Client: The target is a DUF305 domain-containing protein from Pseudomonadota.

Target sequence: MQKTPNAAPHSHEASTTSSLGNSEASEAYRRVNERMHKDMMTDATGDADVDFMRGMIPHHQGAIDMAKVALQYGKDPIVRALAEDVIRAQEGEITMMQEWLDARVS

Starting minibinder sequence: SEADRRGLEIMRRHFERQIRDNQRGADERYRRGILTYDQKQQLLALLERFRNESPLYQFYPDFARRNS

Predicted starting complex, target first:
């Protein structure tokens, strides 16, 4: 006799977050990652410190975008608090890196 | 160089403010009842680890050593 399917969707098949990576959240994370890698492709100046700082700005924007996805779909209060703090910290770091670059060029 | 000294100061001021802001934000969430005390401590630990593993935080002390 076949078992009734009362529990099958609880752990494996019904999961929309991890199975095959097809959930709305998974798609959003993938899109952010693709854009970040595209934006990190910049011509090198030959100054390793400047090139690092220039590459870190789009990397930080990607982290902000991922944190925004976590706030859109995530429910865990610690994860949500971390995402909020990541956004604030990373926005401040972008400002600092731009100021650092401006001071170096001037 | 002067540019190196300016860069170190810009980074130092930002990192010091960021650390203070993280503590203040965690304390505020605890006071508002958004997080329990244990969750606040867990958040602070996650923030510290996230920061310490960041290439940017590793860049600053390395840059300072190379230009001391």
């Amino acid at each position: 006799m076949q078992k009734t399917p009362n529990a099958a969707p609880h752990s494996h098949e019904a999961s929309t977050t991890s199975s095959l990576g097809n959930s709305e959240a998974s798609e959003a994370y993938r899109r952010v990652n693709e854009r970040m890698h595209k934006d990190m492709m910049t011509d090198a100046t030959g100054d390793a410190d400047v090139d690092f700082m220039r590459g870190m700005i789009p990397h930080h924007q990607g982290a902000i975008d991922m944190a925004k996805v976590a706030l859109q779909y995530g429910k865990d209060p610690i994860v949500r608090a971390l995402a909020e703090d990541v956004i604030r910290a990373q926005e401040g770091e972008i400002t600092m890196m731009q100021e650092w670059l401006d001071a170096r060029v001037s | 160089s002067e540019a190196d000294r300016r860069g170190l100061e810009i980074m130092r001021r930002h990192f010091e403010r960021q650390i203070r802001d993280n503590q203040r934000g965690a304390d505020e969430r605890y006071r508002r009842g958004i997080l329990t005390y244990d969750q606040k401590q867990q958040l602070l630990a996650l923030l510290e680890r996230f920061r310490n593993e960041s290439p940017l935080y590793q860049f600053y002390p390395d840059f300072a050593r190379r230009n001391s």

Consultant: All the structures and changes in binding we discuss are computed predictions, not measurements.

Client: What does D21E+L43F+L47T+L56F do to the starting binder?

Consultant: It is predicted to destabilize the complex. E21 gains a salt bridge with target R88, and F43 extends to target D85, but T47 only grazes the L82 and D85 that leucine rested against. F56 trades target H60 for F52. Binder Q18 also loses its hydrogen bond to target E93, and binder R29 its salt bridge with D85. The losses may outweigh the gains, though no one substitution can be blamed.

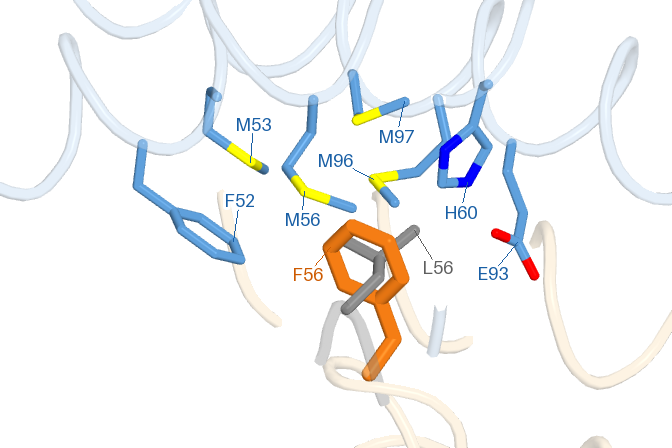
L56F among target F52, M53, M56, H60, E93, M96 and M97, with the old side chain gray, the new one orange and target residues blue. Each close-up shows one of several predicted models, with close polar atoms joined by dashes; only those that persist from model to model count as bonds in the text.

Client: How about G7S, in the first helix?

Consultant: Predicted affinity is lower. Glycine hardly reaches target W100, whereas serine packs against it and forms a hydrogen bond. Binder H14 also gains a hydrogen bond to target E93. These look like gains, so the contacts don't explain the result.

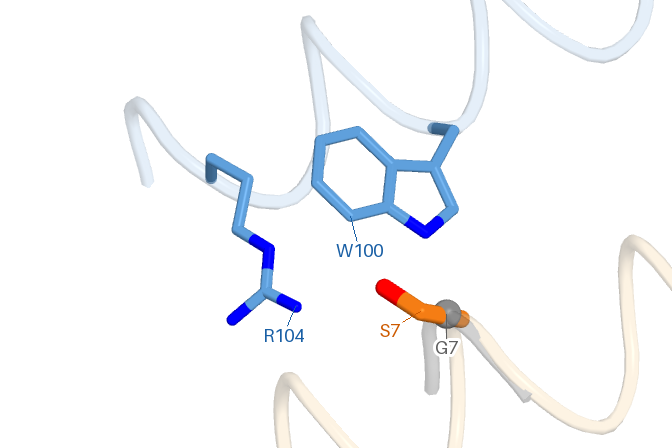
G7S beside target W100 and R104.

Client: And L43K, in the second helix?

Consultant: That variant is a much poorer predicted binder. L43 lies against target A81 and L82, and with lysine there the binder cannot be placed reliably. Putting a charge against this nonpolar patch is probably costly, since it must shed water without an adequate partner.

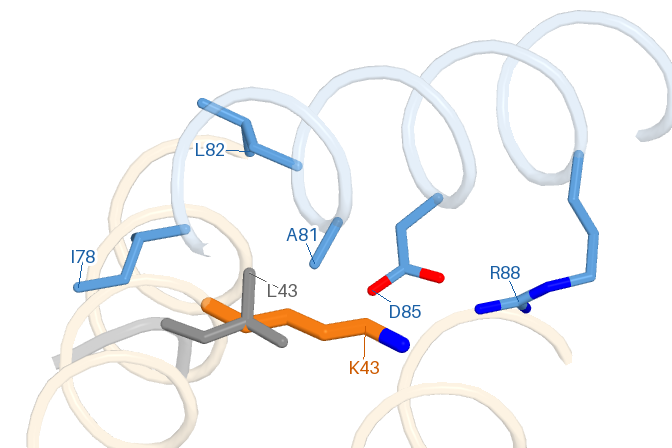
L43K near target I78, A81, L82, D85 and R88, with the variant overlaid on the earlier design's pose.

Client: What happens one turn along, with L47P?

Consultant: It is expected to be a far weaker binder. Leucine contacts target L82 and D85, while the proline variant has no dependable modelled position. Proline lacks the backbone hydrogen a helix needs, so it may distort the second helix as well as remove that packing.

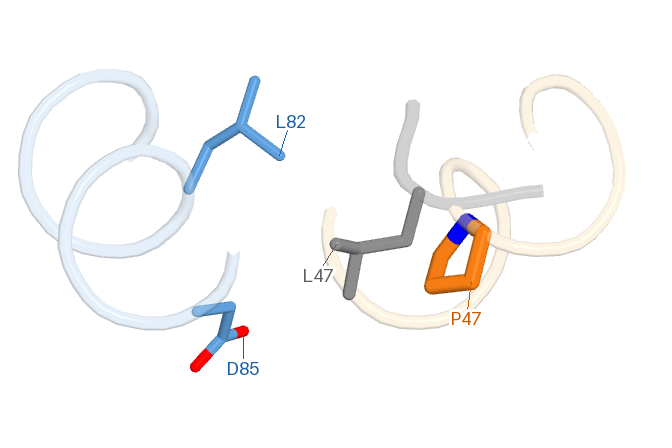
L47P with target L82 and D85.

Client: What about D4T+M11A+H14Y+L47K?

Consultant: Predicted affinity is much lower, and how the variant would sit is uncertain. The set removes D4's salt bridge with target R104 and shortens M11, which spans target M53, M96 and W100. It also replaces H14, against target M96, and L47, against L82 and D85. Lost nonpolar packing is a plausible cause, but the effects can't be separated.

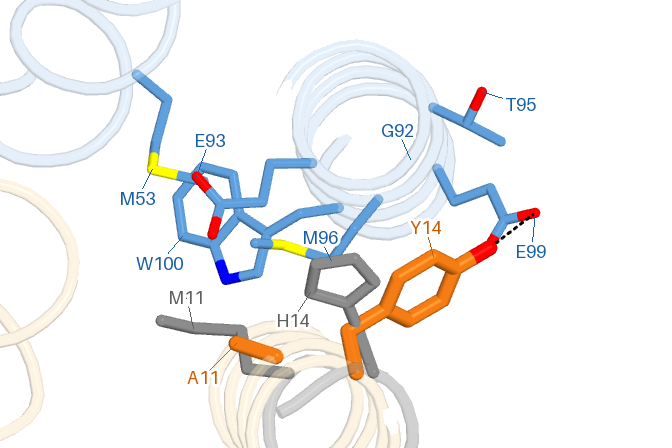
H14Y and M11A with target M53, G92, E93, T95, M96, E99 and W100.

Client: How does Q18E fare, in the first helix?

Consultant: It is predicted to stabilize the complex and becomes the current lead. Glutamine touches target A89 and hydrogen-bonds to E93. Glutamate packs against both, but gives up the bond and brings a negative charge close to E93, while binder I10 loses contact with target M96. The contacts offer no clear reason for the gain.

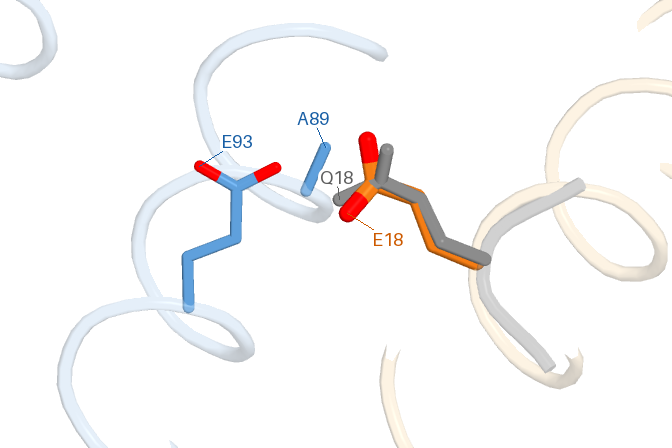
Q18E next to target A89 and E93.

Client: What if that lead takes G25A?

Consultant: The variant is a far poorer predicted binder, with no trustworthy placement on the target. G25 has no consistent target contact to lose, and alanine usually suits a helix, so the cause is unclear.

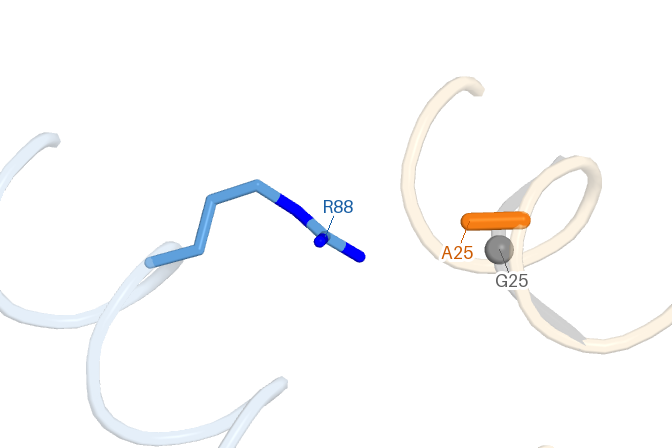
G25A near target R88, with the variant superimposed on the earlier design's pose.

Client: And R29L+L43I+F59I+R66Y?

Consultant: Together they are predicted to destabilize the complex severely, leaving its arrangement uncertain. R29 forms salt bridges with target E84 and D85, and R66 with D49, which leucine and tyrosine cannot do. The isoleucines also alter the side chains facing target A81 and L82, at 43, and D49, F52 and M53, at 59. Lost charge pairing and altered packing could both contribute.

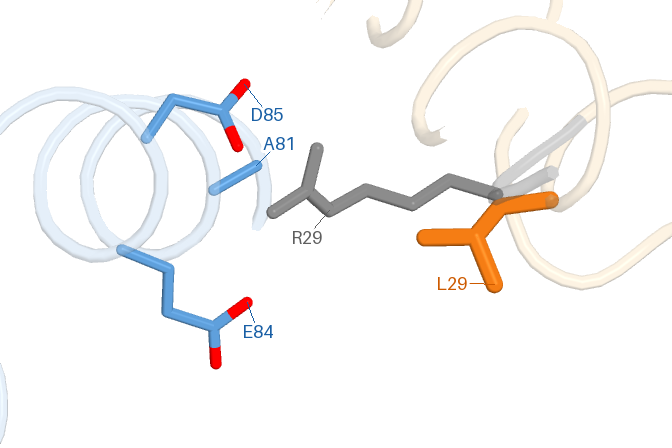
R29L with target A81, E84 and D85, the variant laid over the earlier design's pose.

Client: What comes of R13L+F15Y+R29Y+L47K?

Consultant: A much weaker binder is expected. L13 loses arginine's salt bridge with target E99, and Y15 only brushes E93 and M96, where phenylalanine packed. Y29 keeps target A81 but has a hydrogen bond to E84 in place of the salt bridges. K47 pairs with target D85, yet leaves L82 and approaches the positive R88. That new pairing apparently cannot offset the combined losses.

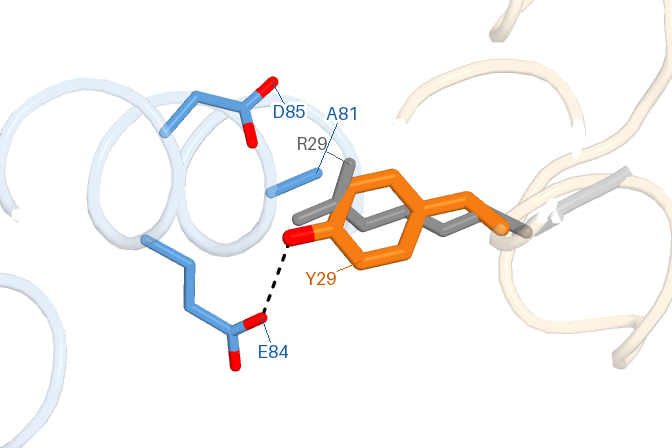
R29Y facing target A81, E84 and D85.

Client: How does F50R do, in the second helix?

Consultant: Predicted affinity is lower than the current lead's. Both side chains pack against target V86, so that contact doesn't explain the drop. Elsewhere, binder E18 stops packing on target E93, while binder I10 gains target M96 and binder N22 a hydrogen bond to R88. The picture is mixed.

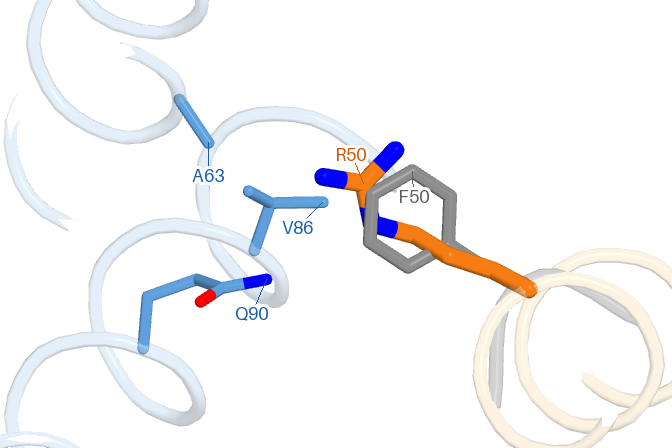
F50R with target A63, V86 and Q90.

Client: What about G7E+F15L+N22H+L46H?

Consultant: This is a far poorer predicted binder, and its position can't be modelled with confidence. F15 is the only one of these residues well packed in the current lead, against target E93 and M96. G7 just skims target W100, N22 skims D85, and L46 skims I78 and L82. Shrinking F15 or adding polar bulk near nonpolar surfaces might hurt, but neither is isolated.

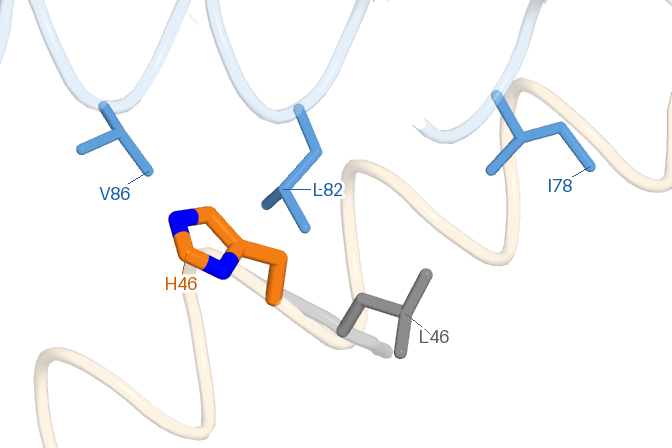
L46H near target I78, L82 and V86, with the variant placed on the earlier design's pose.

Client: And Q42E, in the second helix?

Consultant: Predicted affinity is far lower. Glutamine rests on target I78, but glutamate scarcely reaches it, and the binder shifts. Binder M11 loses target W100, F15 loses M96, and R13 loses its salt bridge with E99. A charge beside the nonpolar I78 may be tolerated less well than a neutral amide, with effects reaching the first helix.

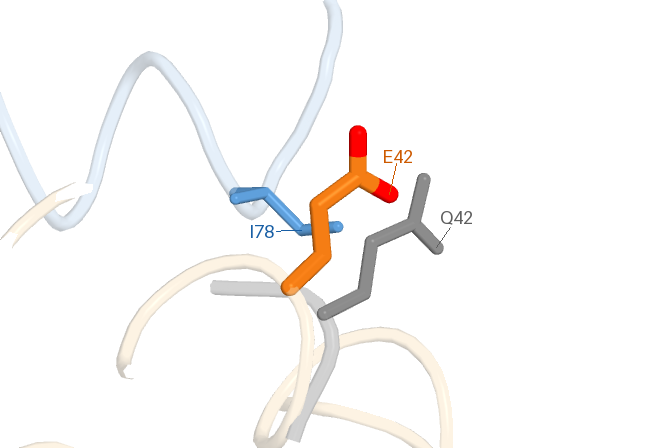
Q42E beside target I78, with the old binder overlaid on the new pose.

Client: What does G7S+G25A+F50R+P61Q give?

Consultant: It is expected to be a stronger binder and becomes the current lead, retaining E18. S7 packs against target W100, which glycine hardly reached, and hydrogen-bonds to R104. A25 now lightly touches target D85 and R88, R50 keeps phenylalanine's contact with V86, and Q61, like the proline, has no lasting target contact. The backbone of binder A3 gains a hydrogen bond to target R104, and binder N22 gains one to R88.

G7S, G25A and F50R each lowered predicted affinity alone, though G7S was assessed before Q18E. Replacing proline might ease the third helix, but P61Q is not isolated, so the credit belongs to the combination.

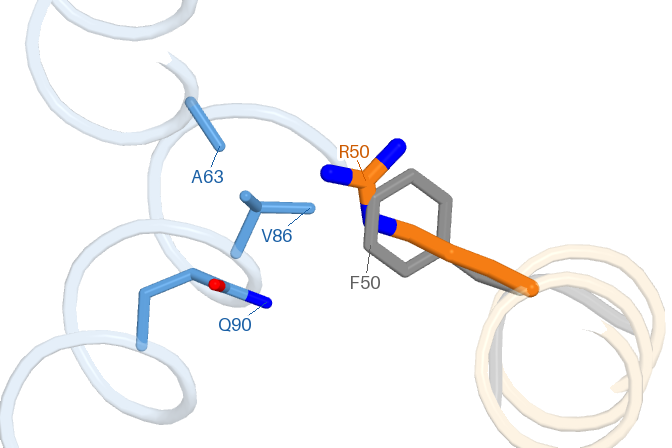
F50R alongside target A63, V86 and Q90.

Client: How about L35W, in the loop?

Consultant: It is predicted to destabilize the complex. Leucine covers target P77 and I78, whereas tryptophan leaves P77 and lies on I78 and A81. Binder H14 loses its hydrogen bond to target E99, and the backbone of binder D21 loses one to R88. The larger ring may nudge the first helix out of its preferred position.

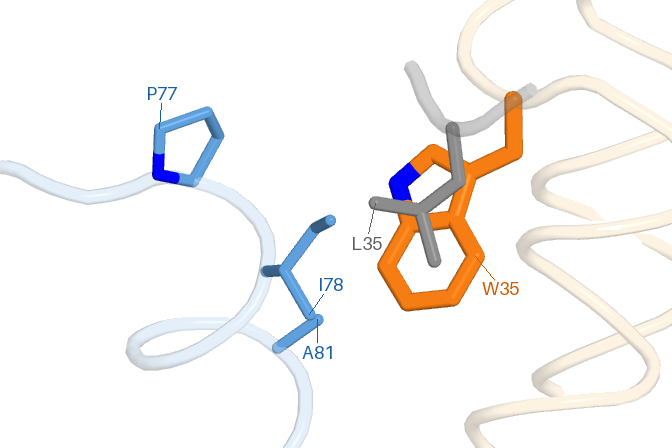
L35W with target P77, I78 and A81.

Client: What happens with A25L+R29L+Q39E+L43M?

Consultant: The variant is a much poorer predicted binder. None of the new side chains holds a stable target contact. Gone are R29's salt bridges with target E84 and D85, Q39's packing on I78, L43's on A81 and L82, and A25's light touch on D85 and R88. This side of the interface seems to come loose, without an identifiable single cause.

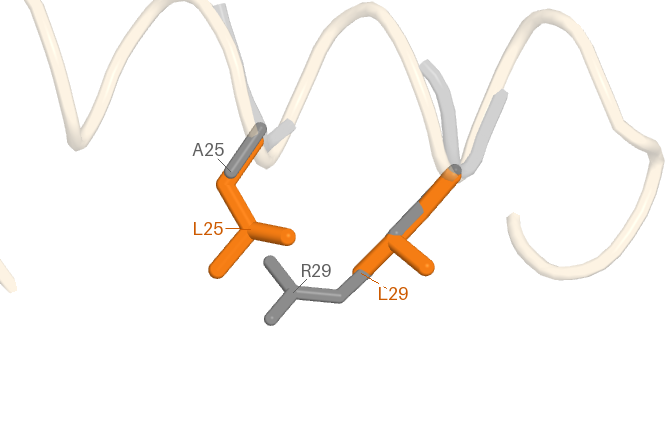
R29L and A25L, with the old binder overlaid on the new pose and no target residue near enough to draw.

Client: And M11E, in the first helix?

Consultant: Predicted affinity is lower. Glutamate keeps methionine's contacts with target M96 and W100 and adds a hydrogen bond to W100. However, binder I10 loses W100, F15 loses target E93, and A3 loses its backbone bond to R104. The new bond probably doesn't repay the cost of placing a charge among nonpolar side chains.

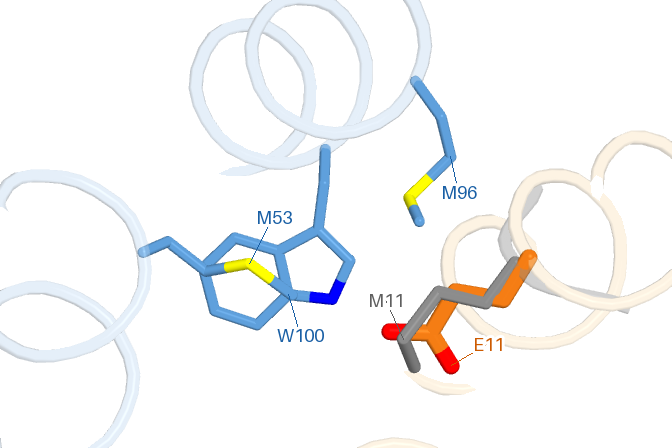
M11E with target M53, M96 and W100.

Client: What about M11Q+E18D+R29K+L56V?

Consultant: It is expected to be a far weaker binder. Q11 keeps target M96 but loses W100, and D18 leaves E93 and barely reaches A89. K29 pairs with target E84 but no longer D85. V56 retains target M97 and gains M56, while giving up M53, H60, E93 and M96. These substitutions look conservative, but their reduced reach probably adds up.

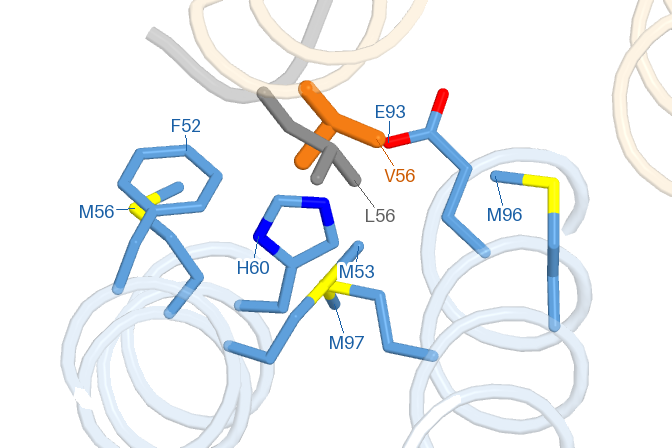
L56V among target F52, M53, M56, H60, E93, M96 and M97.

Client: How does H14F fare, in the first helix?

Consultant: It is a poorer predicted binder. Histidine packs on target M96 and hydrogen-bonds to E99. Phenylalanine keeps M96 and spreads onto G92 and E93, but cannot make that bond. Binder F15 and E18 also lose their packing on target E93, so the ring may be gaining contact at its neighbors' expense.

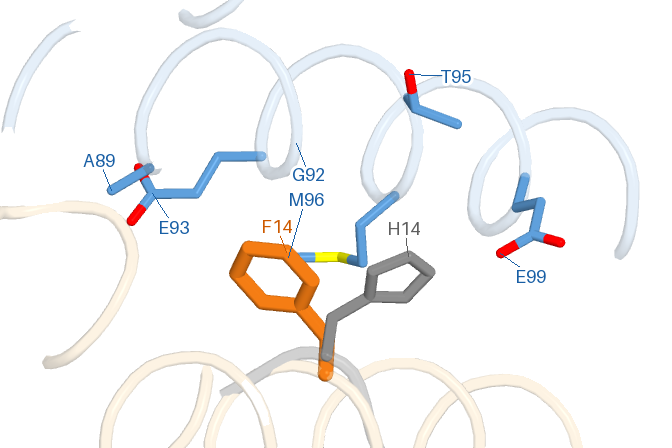
H14F with target A89, G92, E93, T95, M96 and E99.

Client: Which design comes out best overall?

Consultant: The one carrying G7S+Q18E+G25A+F50R+P61Q. Its predicted affinity is much higher than the starting binder's, and its interface is modelled with confidence.

Final sequence: SEADRRSLEIMRRHFEREIRDNQRAADERYRRGILTYDQKQQLLALLERRRNESPLYQFYQDFARRNS

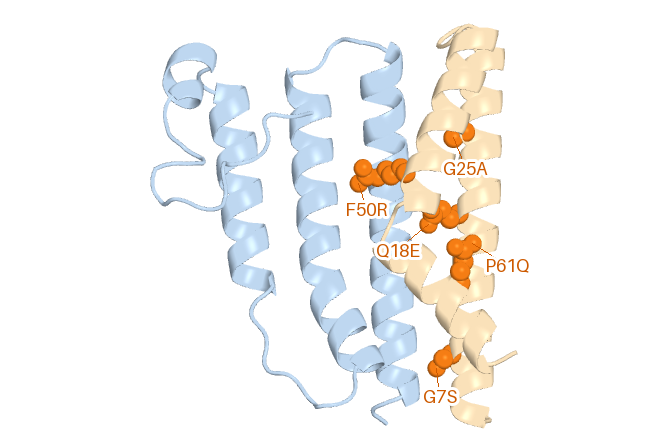
The whole final complex, with the target pale blue, the binder pale orange and side chains that differ from the start as orange spheres.

Client: So what does this target want from a binder?

Consultant: The predictions favor nonpolar cover on two patches. Binder I10, M11, F15, P55, L56 and F59 lie across the region of target F52, M53, M56, M96, M97 and W100. Binder L35, L43 and L47, with neutral Q39, cover target P77, I78, A81 and L82. Methionine is preferred to glutamate at binder position 11, and leucine to tryptophan at 35.

Around these patches, the favored design pairs binder D4 with target R104, R13 with E99, R29 with E84 and D85, and R66 with D49, and keeps a hydrogen-bonding H14 near E99. The support for those salt bridges is indirect, since they were only replaced in combinations. Glutamate is favored over glutamine at binder position 18, while S7, A25, R50 and Q61 are supported only as a set.

The predictions argue against glutamate at binder positions 11 and 42, lysine at 43 and proline at 47. They also caution against shortening several contact residues at once, or assuming that a bigger ring or an extra hydrogen bond will help.